Designing a nanobody against a Leptospiraceae SRPBCC domain-containing protein

The target is an SRPBCC domain-containing protein from a Leptospiraceae bacterium: MALLDRAKEEVRAEIYEVEVIRASVREVFEAMTNARIIDEWGAGPSRFQARPGGKFFLWDGEMFGMVCEVQAPVRIVYTLREHWWDPDWKDSMVCWTLKEVDRGTELTLSHSGLPGRKVREAHRDGWGEYFLGPMKAYLEYSRS

The starting binder is a nanobody, numbered sequentially along its chain: EVQLVESGGGLVQAGGSLRLSCVASGIYKSGMYNAWYRQPPGNERDWVATIGMIHEWEADSVKGRFTVSRDNAKNTLYLQMNSLEPEDTATYYCWDESLPIWGQGTLVTVSS

A model of the two together, with the target as the first chain:
Amino acid sequence: MALLDRAKEEVRAEIYEVEVIRASVREVFEAMTNARIIDEWGAGPSRFQARPGGKFFLWDGEMFGMVCEVQAPVRIVYTLREHWWDPDWKDSMVCWTLKEVDRGTELTLSHSGLPGRKVREAHRDGWGEYFLGPMKAYLEYSRS
Amino acid sequence: EVQLVESGGGLVQAGGSLRLSCVASGIYKSGMYNAWYRQPPGNERDWVATIGMIHEWEADSVKGRFTVSRDNAKNTLYLQMNSLEPEDTATYYCWDESLPIWGQGTLVTVSS
């Protein structure tokens, strides 16, 4: 992924996070897209069909969506909504990119199209607490 | 063509109960998630309850009073509404994840 493309995503995103995880790009990608591993680090029950048009859910369907683009192991784009959102509301869009760096993987989250300020703030806080933090801890300390 | 058909609404006094049903007319494969929404007169549509594969979720305003359930053999979604309050007055709509449609809904009127 070119540096310019990341800058474009940063400008458009309502939530933009960068995390360095001490694991290989393939290990990080697998932890984001393999339901067994997702369940192990704490976002289960889950299902994840990591292909264009594939469906997924996390936390027993509390959040769910459809995969738009996959470039394993460096990029995945999917829609995302909470179960309580009105079905007529547009889904939000999540883009993850993964880049090998000196001591692991630079994982970049770009999340846009969230329905309103309260939802956006809840997701901004929630990504760190319920997704990035637990997954990073799993990959760096608890891989069994 | 598939249609969602809600039923079971009506006029009921505060403190009463109703059971709403939702069936799909036509051939379809039910999705993993079903939900109920309601639209109070003159207001936006609000989420009421969702049933997933393992869990059910209810909006705070109905928690403890409403229960969502489904009978997969009959392809029917239910909403049991107890201890009804005037603020529950609304048209109730069901939703199926696999169907990008709304039915006509069923009107619930709760009088004091």

All structures and binding outcomes here are computed predictions, not measurements.

Q: Should I expect Tyr33Gln + Ile54Met + Trp57Arg to boost binding?

A: No, a decline is predicted, and the starting design remains the incumbent. Its Tyr33, in CDR1, rests on target Phe57 and Gly61. In CDR2, Ile54 touches target Pro45 and Asp60, while Trp57 covers target Asp60, Glu62 and His83. The variant cannot be placed reliably. Arginine might seem suited to those acids, but removing two aromatic rings may cost more than the charge offers.

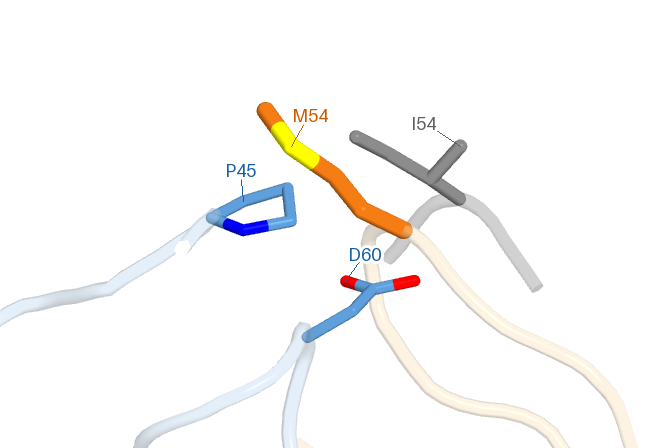
Ile54Met overlaid on the incumbent's pose near target Pro45 and Asp60, with the old side chain gray, the new one orange and target residues blue. Dashes in these pictures mark polar contacts in a single prediction; the text counts only contacts that most of the models share.

Q: Gain, loss or no change from Met53Tyr + Ile54Asp + Trp57Phe?

A: A predicted loss. The incumbent's Met53, in CDR2, leans on target Phe57, and the backbone of its Ile54 hydrogen-bonds to target Asp60. The variant's position is uncertain, but an aspartate so near Asp60 could be repelled.

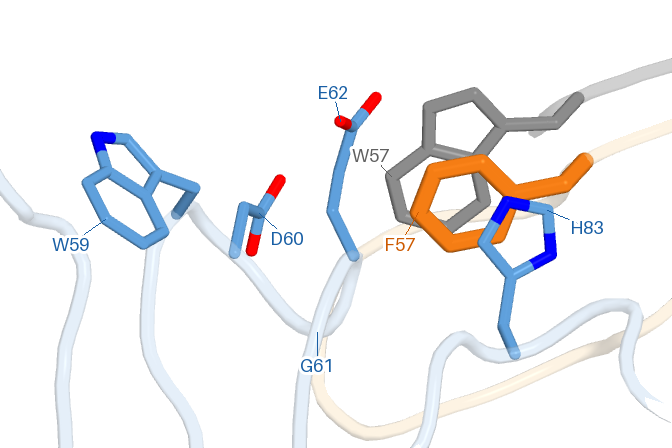
Trp57Phe beside target Asp60, Glu62 and His83.

Q: If you tried Met53Trp in the binder, what outcome for binding would you anticipate?

A: A decline, by prediction. This mutation alone leaves the binder without a dependable pose. Flexible methionine can mold itself against target Phe57, whereas a rigid indole may not fit with the loop arranged as it is here.

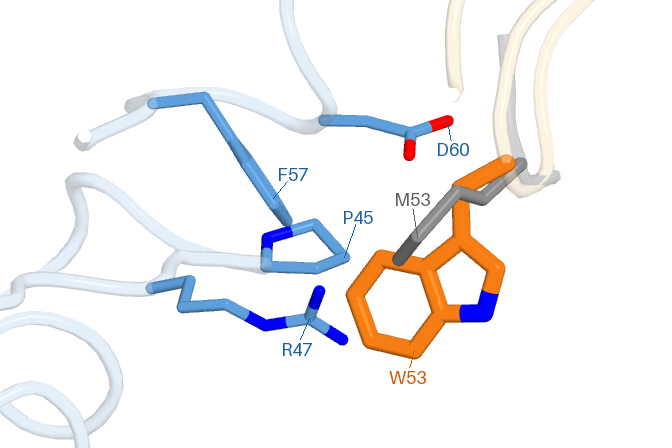
Met53Trp overlaid on the incumbent's pose near target Arg47 and Phe57.

Q: Does Thr50Ser + Trp57Thr strengthen binding to the target?

A: No, modelled binding gets weaker. Both original CDR2 residues touch target His83, and Thr50 also hydrogen-bonds to it. Shrinking them together plausibly leaves that histidine poorly covered, though no clear pose emerges to confirm this.

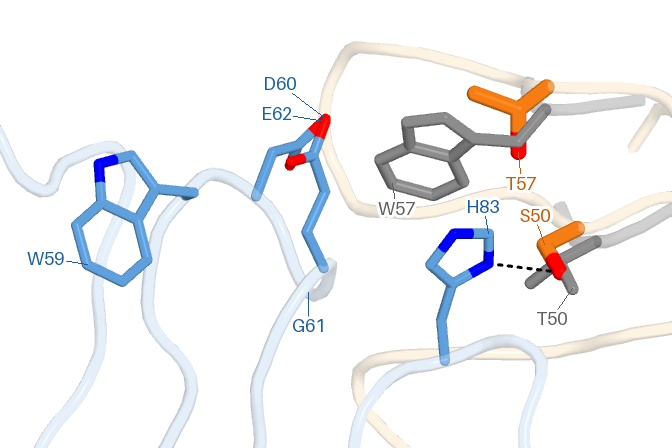
Trp57Thr + Thr50Ser near target Asp60, Glu62 and His83.

Q: Would Met53Ser + Ile54Arg + Trp57Phe hurt how this binder sticks to the target?

A: Yes, it's predicted to hurt, and the docking becomes uncertain. Serine offers little nonpolar surface to target Phe57, and phenylalanine is smaller than the tryptophan it replaces. Any attraction between the new arginine and target Asp60 appears not to compensate.

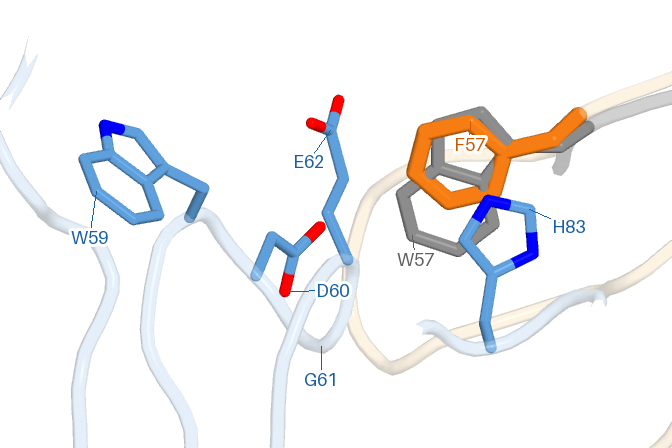
Trp57Phe with target Trp59, Asp60, Glu62 and His83.

Q: Categorise Tyr33Phe + Trp57Ile + Trp95Phe: affinity-enhancing, affinity-reducing or affinity-neutral.

A: Affinity-reducing in the model, with no settled pose. Binder Trp95, in CDR3, lies against target Pro87, a favorable pairing of aromatic face and proline ring. All three mutations stay hydrophobic but trim a side chain that touches the target, so their costs cannot be separated.

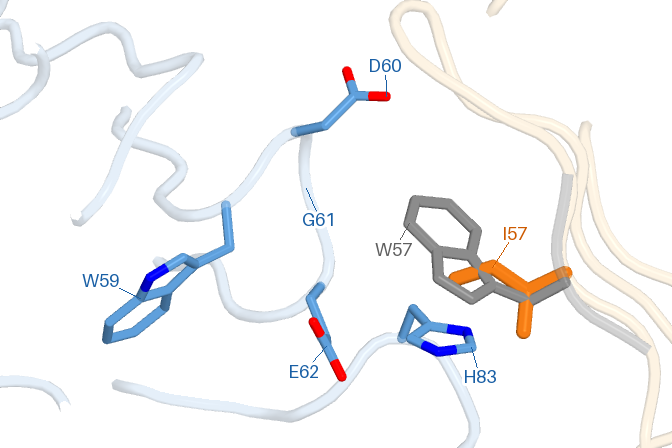
Trp57Ile overlaid on the incumbent's pose near target Asp60, Glu62 and His83.

Q: Should I expect Tyr33Glu + Met53Tyr + Ile54Asp to boost binding?

A: No, expect a decline in computed binding. Two acids replace residues that touch the target's Asp60 and Gly61 loop, with target Glu62 nearby. Charge repulsion is a reasonable guess, although the variant's placement is too doubtful to show it.

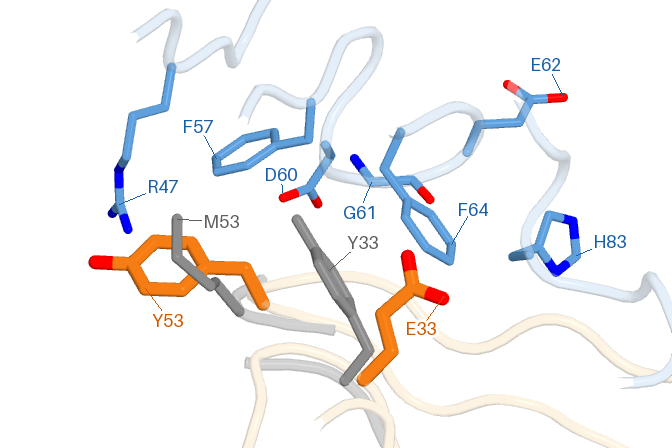
Tyr33Glu + Met53Tyr near target Phe57, Asp60, Gly61 and Glu62.

Q: Gain, loss or no change from Tyr33Thr + Thr50Leu + Ile54Val?

A: The prediction is a loss, and the starting design stays. Leucine lacks the hydroxyl that Thr50 can offer target His83, threonine cannot match a ring against target Phe57, and valine presents less surface to target Pro45. Without a trustworthy pose, any of these could be responsible.

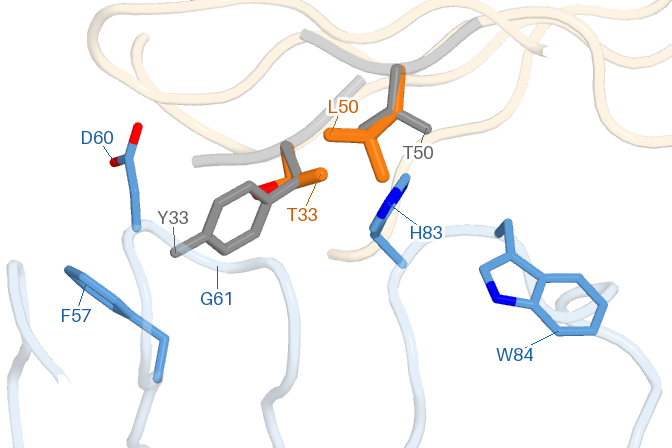
Tyr33Thr + Thr50Leu overlaid on the incumbent's pose near target Phe57, Gly61 and His83.

Q: If you tried Met32Phe + Gly52Val + Ser98Asp, what outcome would you anticipate?

A: A large predicted improvement, making this the new incumbent. Binder Gly52, in CDR2, had no lasting contact, but valine reaches target Phe57, Asp60 and Gly61, apparently filling empty space. In CDR1, Phe32 only grazes target Arg47 and Phe57, where methionine had packed. In CDR3, the previously uninvolved position 98 now brushes target Lys55.

Other binder residues shift too: Tyr33 trades target Phe57 for His83, Thr50 lets go of His83, and Glu97 meets target Phe64. Valine is the most visible addition, but the credit belongs to the set.

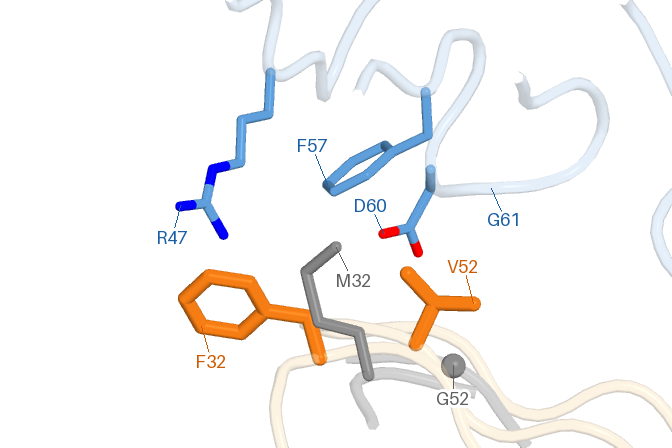
Met32Phe + Gly52Val near target Arg47, Phe57, Asp60 and Gly61.

Q: Does Trp95Phe strengthen binding?

A: No, predicted binding gets far weaker, and the pose is no longer dependable. Since this is the only mutation, the tryptophan itself matters. Its broad indole probably covers target Pro87, or supports the surrounding binder surface, in a way a smaller ring cannot.

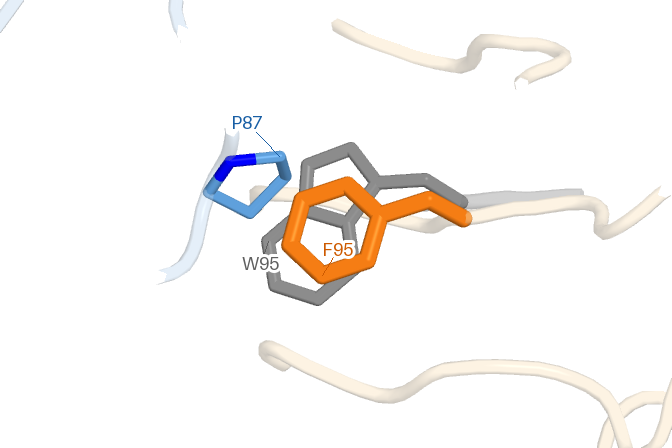
Trp95Phe beside target Pro87.

Q: Would Tyr33Gln + Ile54Leu + Trp57Arg hurt binding?

A: Yes, it's predicted to hurt badly. The incumbent's Tyr33 now hydrogen-bonds to the backbone of target Gly61 and lies against Phe64 and His83, while its Trp57 spans target Asp60 through Glu62 and His83. Flexible polar side chains may be poor substitutes for these rings, and leucine changes the shape facing target Pro45. No convincing complex results.

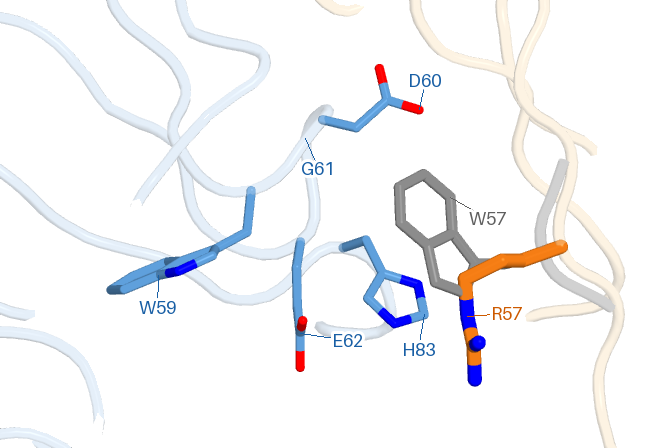
Trp57Arg overlaid on the incumbent's pose near target Asp60, Glu62 and His83.

Q: Categorise Tyr33Phe + Ile54Leu + His55Gly: affinity-enhancing, affinity-reducing or affinity-neutral.

A: Strongly affinity-reducing, as modelled, with the binder's placement unresolved. Phenylalanine lacks the hydroxyl that likely bonds to target Gly61. Binder His55, in CDR2, rests on target Asp60, and both it and Ile54 bond to that residue through their backbones. Glycine could loosen this stretch, but no single mutation can be blamed.

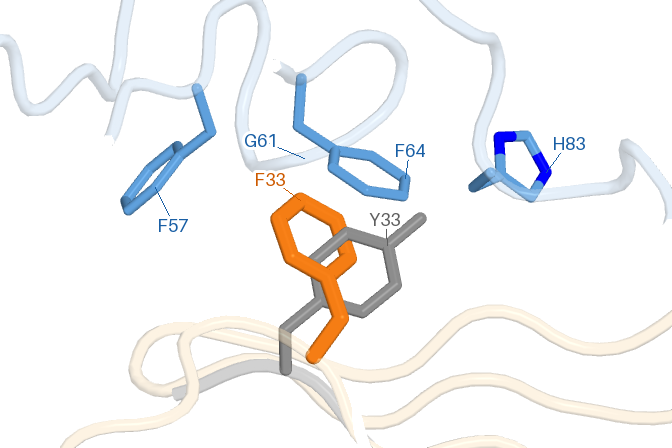
Tyr33Phe near target Phe57, Gly61, Phe64 and His83.

Q: Should I expect Tyr28Thr + His55Ala + Trp57Asn to boost binding?

A: Yes, a boost is predicted, and all three are carried forward. Binder Ala55 loses the backbone bond to target Asp60 but nestles against Asp60 and Phe57. Binder Asn57 gives up the indole's wide coverage, keeps target His83 and hydrogen-bonds to the backbone of Asp60. Position 28, in CDR1, makes no steady contact either way.

Binder Trp47 and Thr50 gain hydrogen bonds to the backbone of target His83, and Phe32 reaches target Phe64. Meanwhile binder Tyr33, Val52 and Glu97 lose target His83, Gly61 and Phe64, respectively. The smaller residues may let the binder reseat. Every earlier replacement of Trp57 came with other mutations, and evidently that ring is not essential.

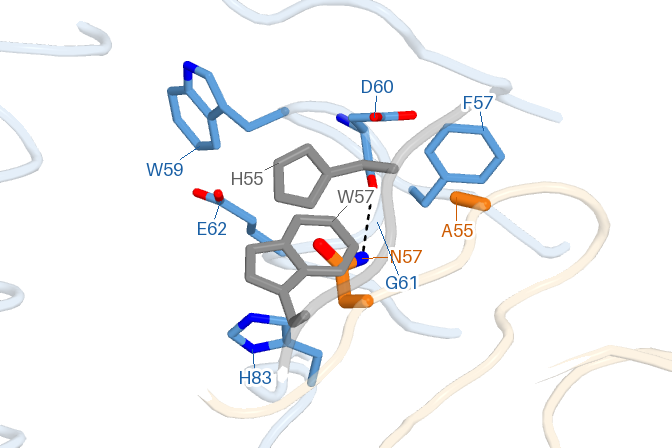
Trp57Asn + His55Ala near target Phe57, Asp60 and His83.

Q: Gain, loss or no change from Met53Trp + Glu56Thr + Leu99Asn?

A: A large predicted loss, with no credible pose. The incumbent's Met53 lies on target Arg47 and Phe57, while its Glu56 (CDR2) and Leu99 (CDR3) have no regular target partners. The indole may fit poorly among these neighbors, or the other mutations may disturb their loops.

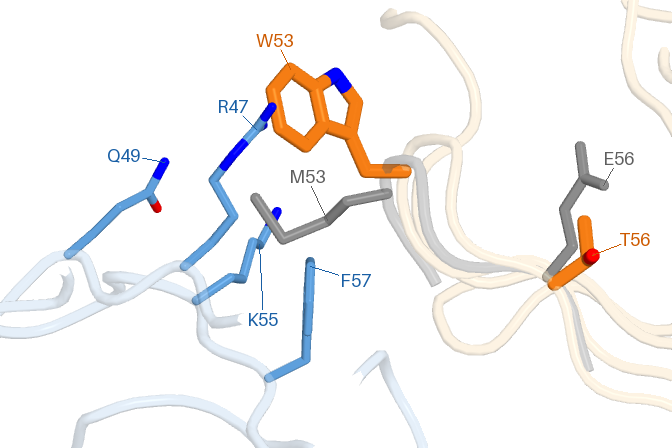
Met53Trp + Glu56Thr overlaid on the incumbent's pose near target Arg47, Gln49, Lys55 and Phe57.

Q: If you tried Pro100Lys, what outcome would you anticipate?

A: A steep predicted decline. Neither residue holds a contact with the target, so the effect is presumably indirect, with proline restraining the shape of CDR3. In the variant, binder Trp102 loses its hydrogen bond to target Asp88, and binder Glu97 approaches the like-charged target Asp91. A new salt bridge from binder Asp98 to target Lys55 does not rescue it.

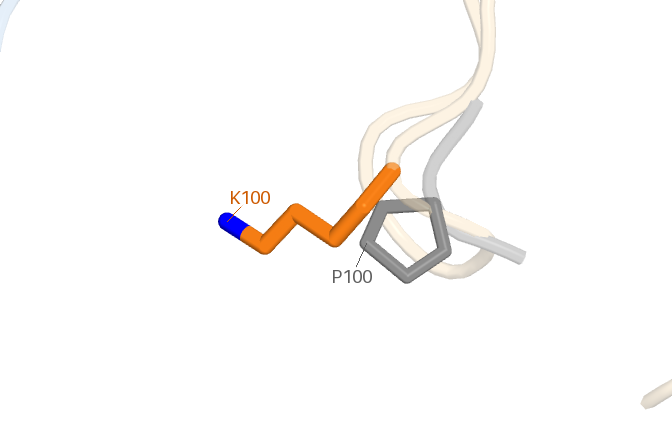
Pro100Lys, with no target residue close enough to draw.

Q: Does Phe32Glu + Met53Leu + Ala55Lys strengthen binding?

A: No, computed binding gets much weaker and the docking is unclear. The incumbent's Phe32 rests on target Lys55 and Phe64, and its Ala55 sits against target Phe57 and Asp60. The new charges look complementary to the target's Lys55 and Asp60, yet they probably sacrifice nonpolar fit. Branched leucine may also sit differently on target Arg47 and Phe57.

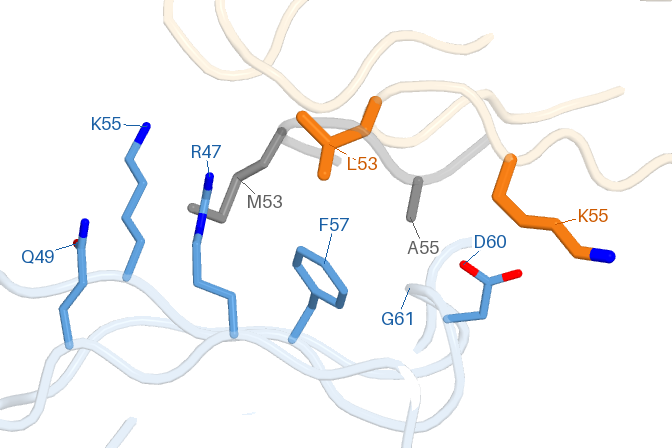
Ala55Lys + Met53Leu near target Arg47, Phe57 and Asp60.

Q: Would Glu97Gly hurt binding?

A: No, it is predicted to help, and it joins the incumbent. This CDR3 position has no persistent target contact before or after, so contacts do not explain the gain. Removing a negative charge near an acidic target surface, or letting the loop relax, are possibilities.

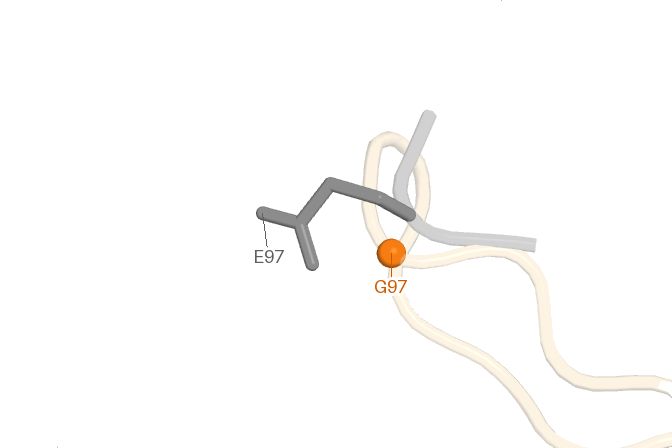
Glu97Gly, with no target residue within drawing range.

Q: Categorise Met53Trp + Ile54Asp: affinity-enhancing, affinity-reducing or affinity-neutral.

A: Affinity-enhancing by prediction, and both are kept. Binder Met53 touched target Arg47 and Phe57, and tryptophan extends that coverage to Gln49, Lys55 and Phe56. Binder Ile54, which by now also faces target Arg47 and Phe57, becomes an aspartate that forms a salt bridge with Arg47.

Both mutations appeared in losing variants, so context seems decisive. In the starting design, position 54 faced the acidic target Asp60, whereas here it finds an arginine. Tryptophan may need that partner or the other accumulated changes.

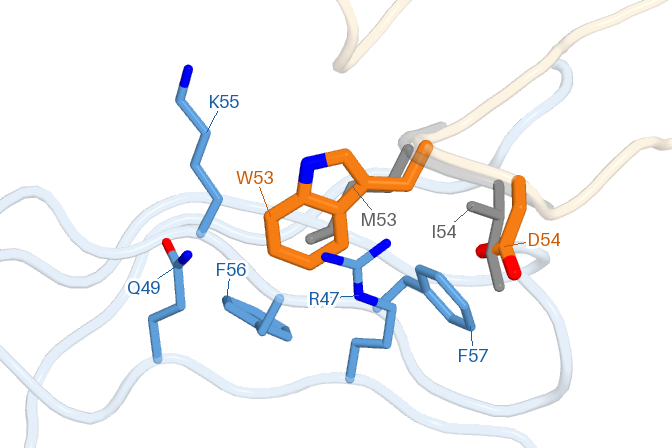
Met53Trp + Ile54Asp with target Arg47, Gln49, Lys55, Phe56 and Phe57.

This variant is the best overall, with a confidently modelled interface and far better predicted binding than the start: EVQLVESGGGLVQAGGSLRLSCVASGITKSGFYNAWYRQPPGNERDWVATIVWDAENEADSVKGRFTVSRDNAKNTLYLQMNSLEPEDTATYYCWDGDLPIWGQGTLVTVSS

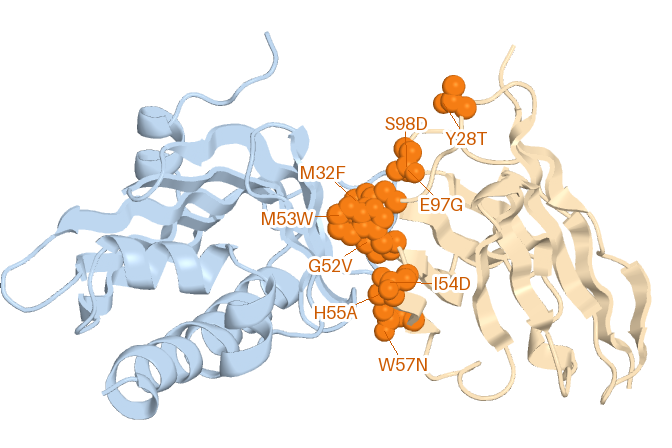
The final complex, with the target pale blue, the binder pale orange and side chains that differ from the start as orange spheres.

The predictions favor a binder that covers the target's exposed strands with hydrophobic side chains. Binder Phe32 lies on target Lys55 and Phe64, Tyr33 on Phe64 and Arg81, Val52 on Phe57 and Phe64, and Trp53 across the patch around Phe57. An acid at binder position 54 is favored where it can reach target Arg47. Beside target Asp60, compact Ala55 and hydrogen-bonding Asn57 work together.

The target's loop from His83 to Asp88 takes aromatic faces and polar partners, many from the framework and unchanged throughout. Binder Trp47 and Thr50 bond to the backbone of target His83, and Tyr37 to that of Trp85. Binder Arg45 forms salt bridges with target Asp86 and Asp88, while Trp95 and Trp102 lie against target Pro87.

The predictions argue against shrinking binder Trp95, putting lysine in place of Pro100, or keeping glutamate rather than glycine at 97. Every variant replacing binder Tyr33 also lost, though always with other mutations present. Adding charge at the expense of packing is generally disfavored, and bulk or charge in CDR2 is best judged together with its neighbors.